The target is the Toprim domain of recombination protein RecR from Anaplasma marginale.

Target sequence: SIICVVEELGDLWAFERGRIYSGVYHVLGGALSALSGIGPEDLNLGGIVDRIRTHGVKEVIVATSNDMDGQVTCHYIAQMVKGTDAKVTRLACGIP

Starting minibinder sequence: SRLLKFAEAWVDLTFGILNGEATKKEIEDFRTSYEAEIPAIAAEFPVKSPENYRKLKRELQKALDKFYRFLMDLYDAKQAQ

In silico complex, binder last:
Amino acid sequence: SIICVVEELGDLWAFERGRIYSGVYHVLGGALSALSGIGPEDLNLGGIVDRIRTHGVKEVIVATSNDMDGQVTCHYIAQMVKGTDAKVTRLACGIP
Amino acid sequence: SRLLKFAEAWVDLTFGILNGEATKKEIEDFRTSYEAEIPAIAAEFPVKSPENYRKLKRELQKALDKFYRFLMDLYDAKQAQ
């Protein structure tokens, strides 16, 4: 009942190596970027809400980077999740 | 930072549109406000030459145009349903 959202496959691998999380992942393929003009249509953001509802997800862990782009991405995901019963937890960026 | 605040406002506006709560005026005001802020946003970067400063401002304008178009397309699609 938990989904962990990561920016890239490498982030997923780092989490698996640390063995601190045993749930499912959602990989975005990047981060939103106001400077670079990377918007929601450029990322794998579709289906997060559907996965939450279909699988009865109660918590979305957002493990995006702590830089500006990661913070914006987290904000976007938090807004997406507001329409569901799940809560959002922002994970501090782990040590790779 | 000014760019982070802009980006968060853009996100909030995106969901305001999706929820049927945002107006066309709010989208236009967002564009106008950001456009006015471009010089101040660019000044926050460690840019050392006038040429690179002008390039940064052009990239910020380009990003604004893309994000504005995204918002307007989303708004128009929501109105057409």
């Amino acid at each position: 009942s938990i989904i962990c959202v990561v920016e890239e496959l490498g982030d997923l691998w780092a989490f698996e190596r640390g063995r601190i999380y045993s749930g499912v992942y959602h990989v975005l393929g990047g981060a939103l970027s106001a400077l670079s003009g990377i918007g929601p249509e450029d990322l794998n953001l579709g289906g997060i809400v559907d996965r939450i509802r279909t699988h009865g997800v109660k918590e979305v862990i957002v493990a995006t980077s702590n830089d500006m782009d990661g913070q914006v991405t987290c904000h976007y995901i938090a807004q997406m999740v507001k329409g569901t019963d799940a809560k959002v937890t922002r994970l501090a960026c782990g040590i790779p | 930072s000014r760019l982070l605040k802009f980006a968060e406002a853009w996100v909030d506006l995106t969901f305001g549109i999706l929820n049927g709560e945002a107006t066309k005026k709010e989208i236009e005001d967002f564009r106008t406000s950001y456009e006015a802020e471009i010089p101040a946003i660019a000044a926050e970067f460690p840019v050392k030459s006038p040429e690179n400063y002008r390039k940064l401002k052009r990239e910020l304008q380009k990003a604004l145009d893309k994000f504005y178009r995204f918002l307007m397309d989303l708004y128009d699609a929501k109105q057409a349903q």

All structures and binding outcomes here are predictions from modeled complexes, not measurements.

## Round 1: positions 60 and 66

The binder takes two mutations in helix 3, L to K at position 60 and K to L at position 66. L60 rests against target L35, while K66 hydrogen-bonds to the target's G37 backbone and forms a salt bridge with its D42. Predicted binding is far weaker than that of the starting design, which remains the parent sequence. No reliable complex emerges. Burying a charge and losing polar bonds could both contribute.

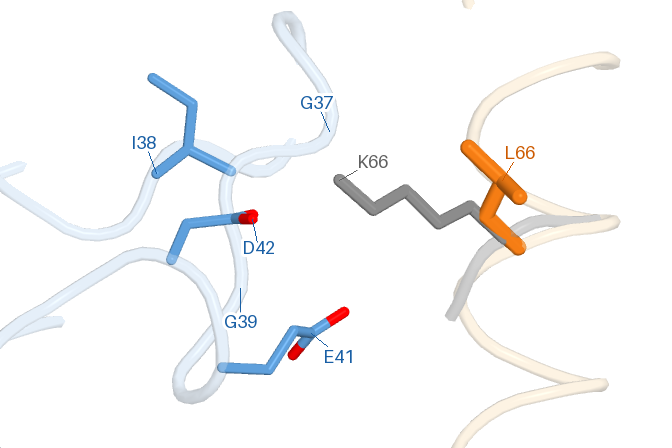
K to L at position 66, overlaid on the parent pose near target G37, E41 and D42, with the old side chain gray, the new one orange and target residues blue. The close-ups each come from a single predicted structure, whose polar contacts are dashed; the text counts only contacts that most of the models share.

## Round 2: position 15

The mutation is F to A at position 15, in helix 1, where the ring lies against target Y76, Q79 and M80. The binder is predicted to underperform the parent sequence badly and has no dependable pose. A methyl group probably cannot cover this largely nonpolar patch of the target helix.

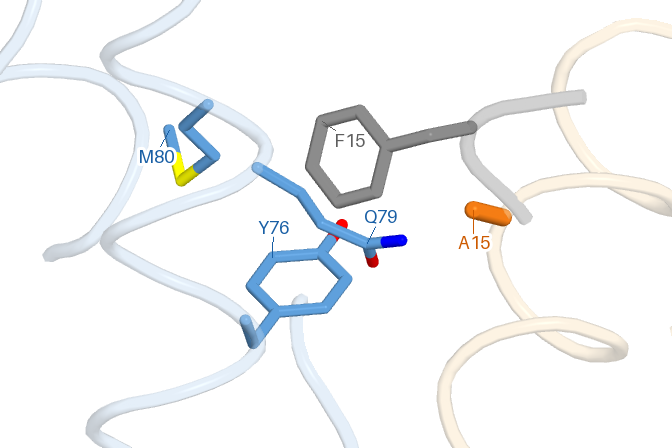
F to A at position 15, beside target Y76, Q79 and M80.

## Round 3: positions 8 and 15

This round pairs E to Q at position 8 with F to L at position 15. Binder E8 touches target H75, and F15 covers target Y76, Q79 and M80. The computed result is a large loss relative to the parent sequence, with no trustworthy placement. Leucine may be a poor substitute for a flat ring, but the lost charge could also matter.

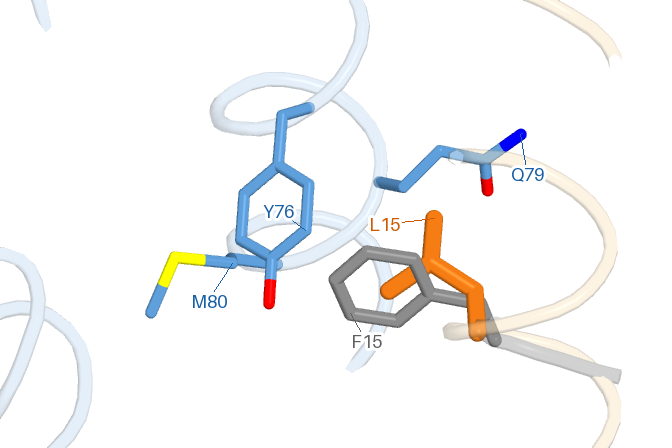
F to L at position 15, overlaid on the parent pose near target Y76, Q79 and M80.

## Round 4: position 10

The mutation is W to F at position 10, a helix 1 residue that meets target P40. Predicted binding is enhanced, and the variant becomes the parent sequence. F10 keeps the P40 contact. Binder F70 gains target E41, while binder E8, L60 and F67 lose their packing against target H75, L35 and S33, respectively. The smaller ring may let the binder settle more comfortably around the proline.

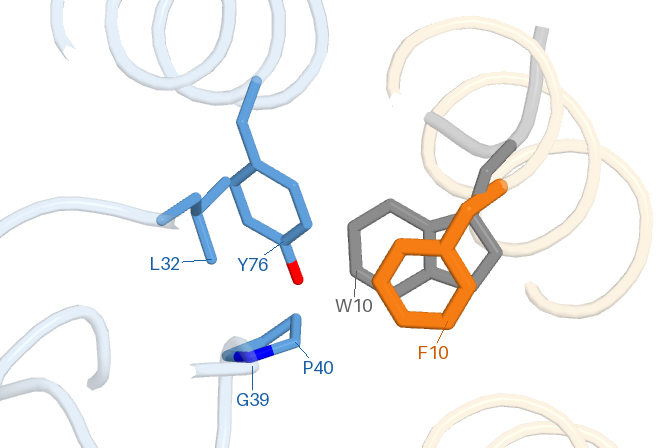
W to F at position 10, with target L32, G39, P40 and Y76.

## Round 5: position 70

F to D at position 70 replaces a helix 3 ring that sits on target P40 and E41. Modeled binding is much weaker than that of the parent sequence, and the pose is uncertain. Aspartate likely gives up the proline packing while bringing a negative charge close to target E41 and D42.

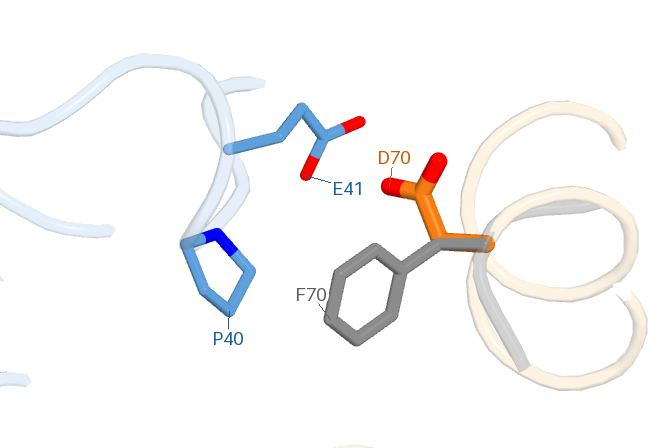
F to D at position 70, overlaid on the parent pose near target P40 and E41.

## Round 6: positions 4 and 11

Helix 1 receives L to F at position 4 and V to W at position 11. L4 contacts target M68 and Q71, and V11 contacts target H75 and Y76. The binder falls far short of the parent sequence in the prediction, without a credible complex. Either larger side chain might hold the two helices apart.

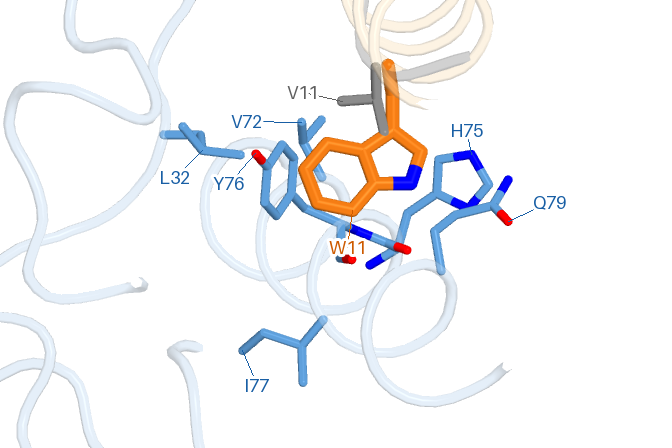
V to W at position 11, overlaid on the parent pose near target V72, H75, Y76 and Q79.

## Round 7: positions 6 and 11

The mutations are F to V at position 6 and V to T at position 11. In the parent sequence, F6 leans on target A34, and V11 on target H75 and Y76. The predicted result is a large loss, and no convincing pose is found. Shortening F6 may leave a gap, or threonine's hydroxyl may be buried without a partner.

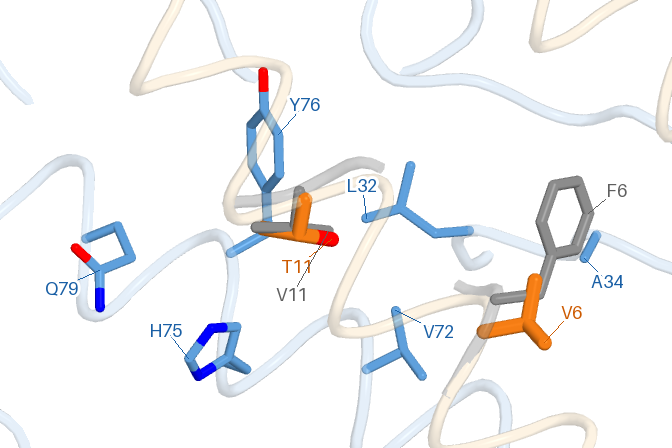
V to T at position 11 and F to V at position 6, with target A34, H75 and Y76.

## Round 8: positions 4 and 15

L to D at position 4 accompanies F to D at position 15. L4 meets target M68 and Q71, while F15 meets Y76, Q79 and M80 farther along that target helix. Predicted binding is sharply reduced, leaving no reliable contacts to inspect. Charges at two nonpolar packing sites are probably costly to bury, though their effects cannot be separated.

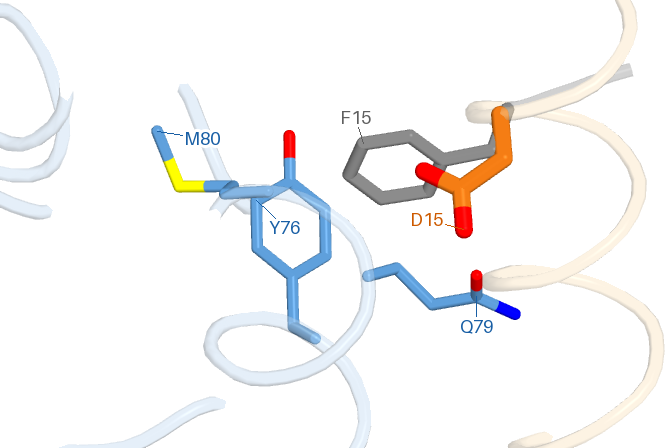
F to D at position 15, overlaid on the parent pose near target Y76, Q79 and M80.

## Round 9: position 63

The mutation is A to W at position 63, where helix 3 just grazes target loop residues A34 and G37. Computed binding is far weaker than that of the parent sequence, and the binder cannot be placed with confidence. Alanine's small size probably lets the loop approach in a way that tryptophan blocks.

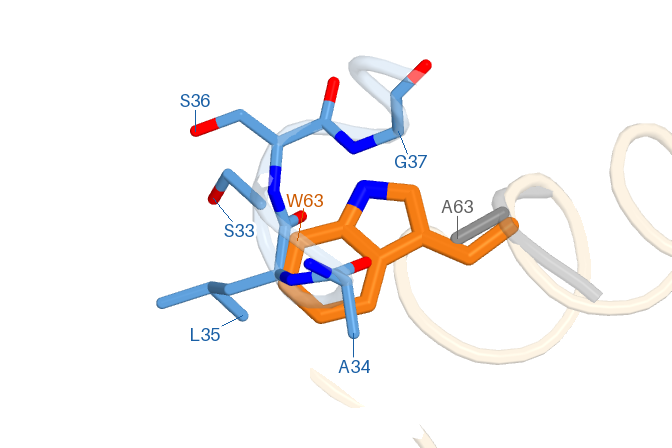
A to W at position 63, overlaid on the parent pose near target S33 through G37.

## Round 10: positions 1 and 15

This round combines S to N at position 1 with F to V at position 15. The binder's terminal S1 brushes target M68, and F15 lies on target Y76, Q79 and M80. The variant is predicted to underperform the parent sequence by a wide margin, with no settled pose. Round 2 makes the missing ring the likelier cause, although neither mutation is isolated here.

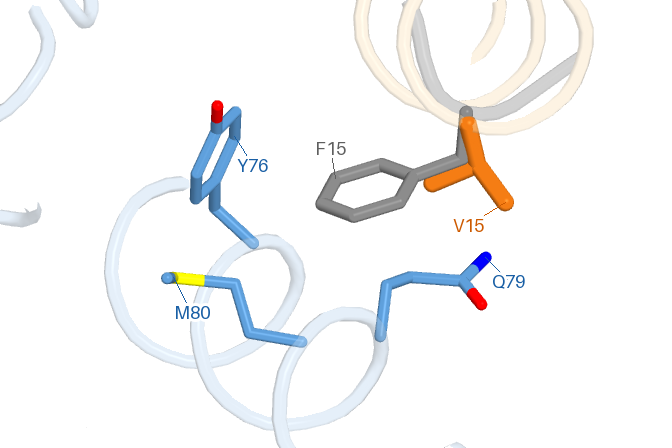
F to V at position 15, overlaid on the parent pose near target Y76, Q79 and M80.

## Round 11: positions 1 and 56

The mutations are S to T at position 1 and L to I at position 56, in helix 3. S1 and L56 make glancing contact with target M68 and L35, respectively. The modeled result is a loss relative to the parent sequence. T1 still skims M68, I56 has no consistent target contact, and binder L4 loses target Q71. Isoleucine's branching near the backbone may disturb local packing, but either mutation could be responsible.

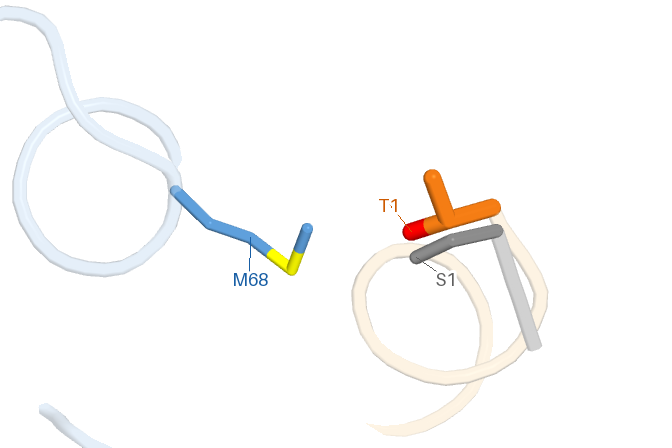
S to T at position 1, beside target M68.

## Round 12: position 67

F to H at position 67 changes a helix 3 ring that contacts target A34 and G37. Predicted binding improves, and this mutation joins F10 in the parent sequence. H67 keeps only G37. Binder L60 regains target L35 and binder K66 adds a salt bridge to target E41, while binder L4 and F6 lose target Q71 and A34. A smaller, more polar ring may suit the loop's exposed backbone and let its neighbors engage.

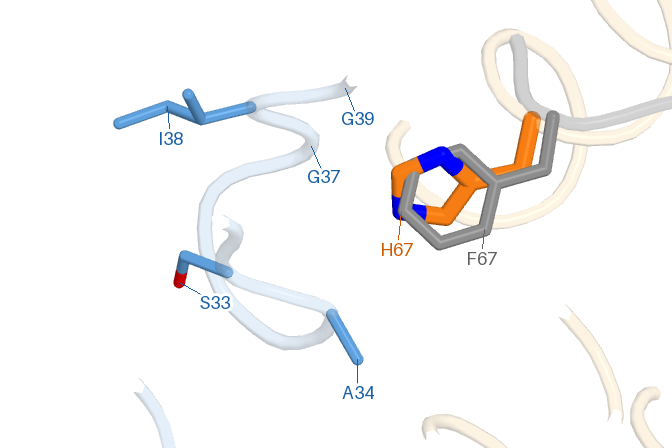
F to H at position 67, with target S33, A34, G37, I38 and G39.

## Round 13: position 18

The mutation is L to K at position 18, a helix 1 site with no lasting target contact. Expected binding is on par with that of the parent sequence, so the mutation is not kept. K18 lightly touches target Y76, and binder L4 recovers target Q71. The site seems peripheral enough to accept either side chain.

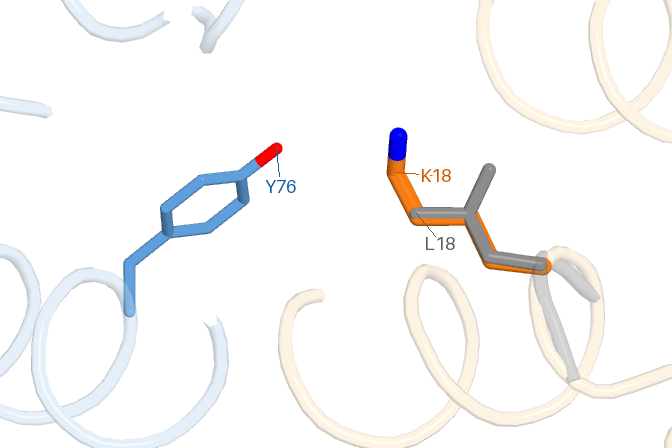
L to K at position 18, beside target Y76.

## Round 14: positions 15 and 70

F to V at position 15 comes with F to K at position 70. The first ring covers target Y76, Q79 and M80, and the second target P40 and E41. In the prediction, the binder greatly underperforms the parent sequence and lacks a reliable pose. Any attraction between lysine and the target's nearby acids apparently cannot offset losing both rings.

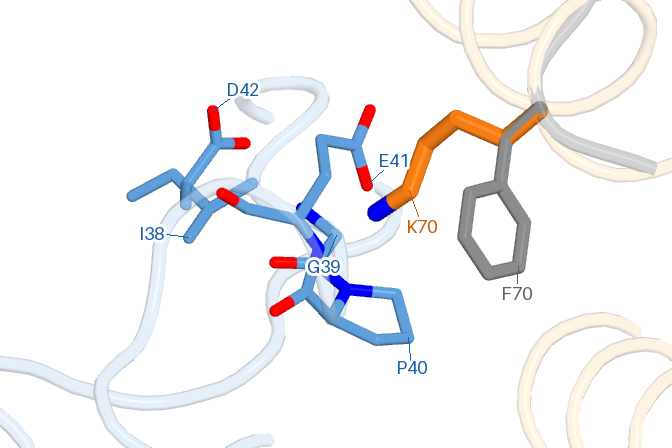
F to K at position 70, overlaid on the parent pose near target P40, E41 and D42.

## Round 15: positions 1 and 59

The mutations are S to N at position 1 and E to K at position 59, in helix 3. S1 only grazes target M68, as E59 does target L35. The predicted result is a gain, and both mutations enter the parent sequence. N1 stays in marginal contact, whereas K59 now packs against L35. Lysine's long aliphatic stem may explain the gain, although a contribution from N1 cannot be excluded.

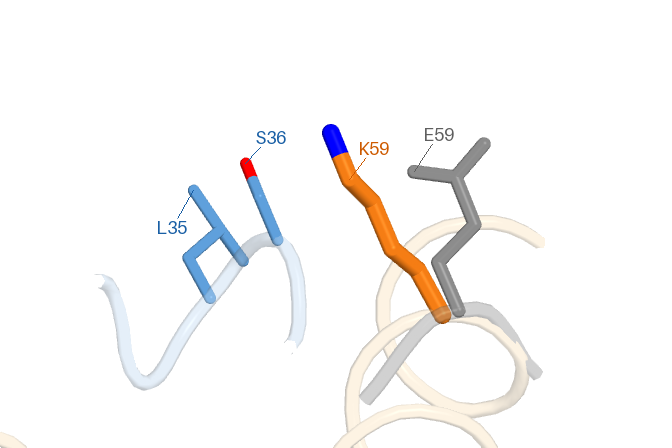
E to K at position 59, with target L35 and S36.

## Round 16: position 8

E to N at position 8 alters a helix 1 residue in light contact with target Q71 and H75. Predicted binding is greatly reduced, and the parent sequence stands. N8 brushes target V72 and H75, a contact change too small to explain the result. The lost charge or asparagine's low helix propensity may be involved.

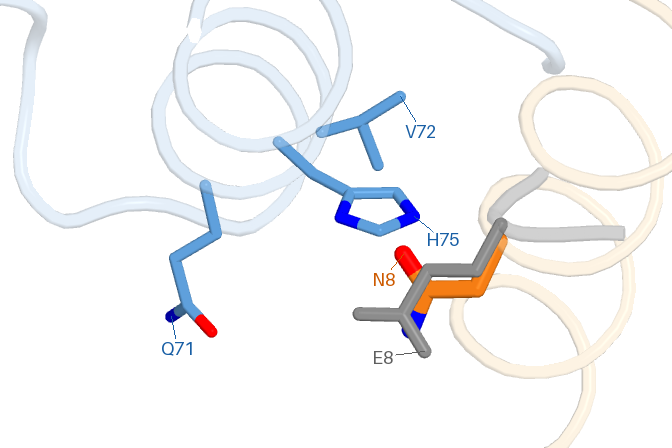
E to N at position 8, with target Q71, V72 and H75.

## What the predictions favor

The best design comes from round 15 and is predicted to bind far better than the start. It carries S to N at position 1, W to F at position 10, E to K at position 59 and F to H at position 67.

Final sequence: NRLLKFAEAFVDLTFGILNGEATKKEIEDFRTSYEAEIPAIAAEFPVKSPENYRKLKRKLQKALDKHYRFLMDLYDAKQAQ

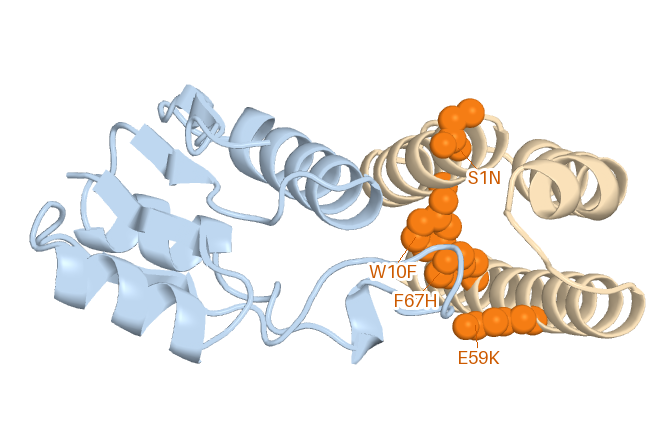
The whole final complex, with the target pale blue, the binder pale orange and side chains that differ from the start as orange spheres.

Along the target helix from M68 to M80, the predictions favor a mostly nonpolar face on binder helix 1. Binder L3 and L4 meet target M68, A7 meets V72, V11 meets H75 and Y76, and T14 meets Y76, while D12 hydrogen-bonds to H75. Binder F15 covers target Y76, Q79 and M80 and appears to need its ring: every variant lacking it fares far worse, though only alanine is tested alone.

Around the target's A34 to D42 stretch, the favored binder surrounds L35 with F45, K59 and L60, and flanks P40 with F10 and F70. Binder K66 bonds to the target's G37 backbone and pairs with its E41 and D42. Smaller rings are preferred at two binder sites, phenylalanine over tryptophan at 10 and histidine over phenylalanine at 67.

The predictions argue against bulk at binder position 63, aspartate at 70 and asparagine at 8. On the weaker evidence of paired mutations, they also favor leaving binder L4, F6, V11, L56, L60 and K66 as they are.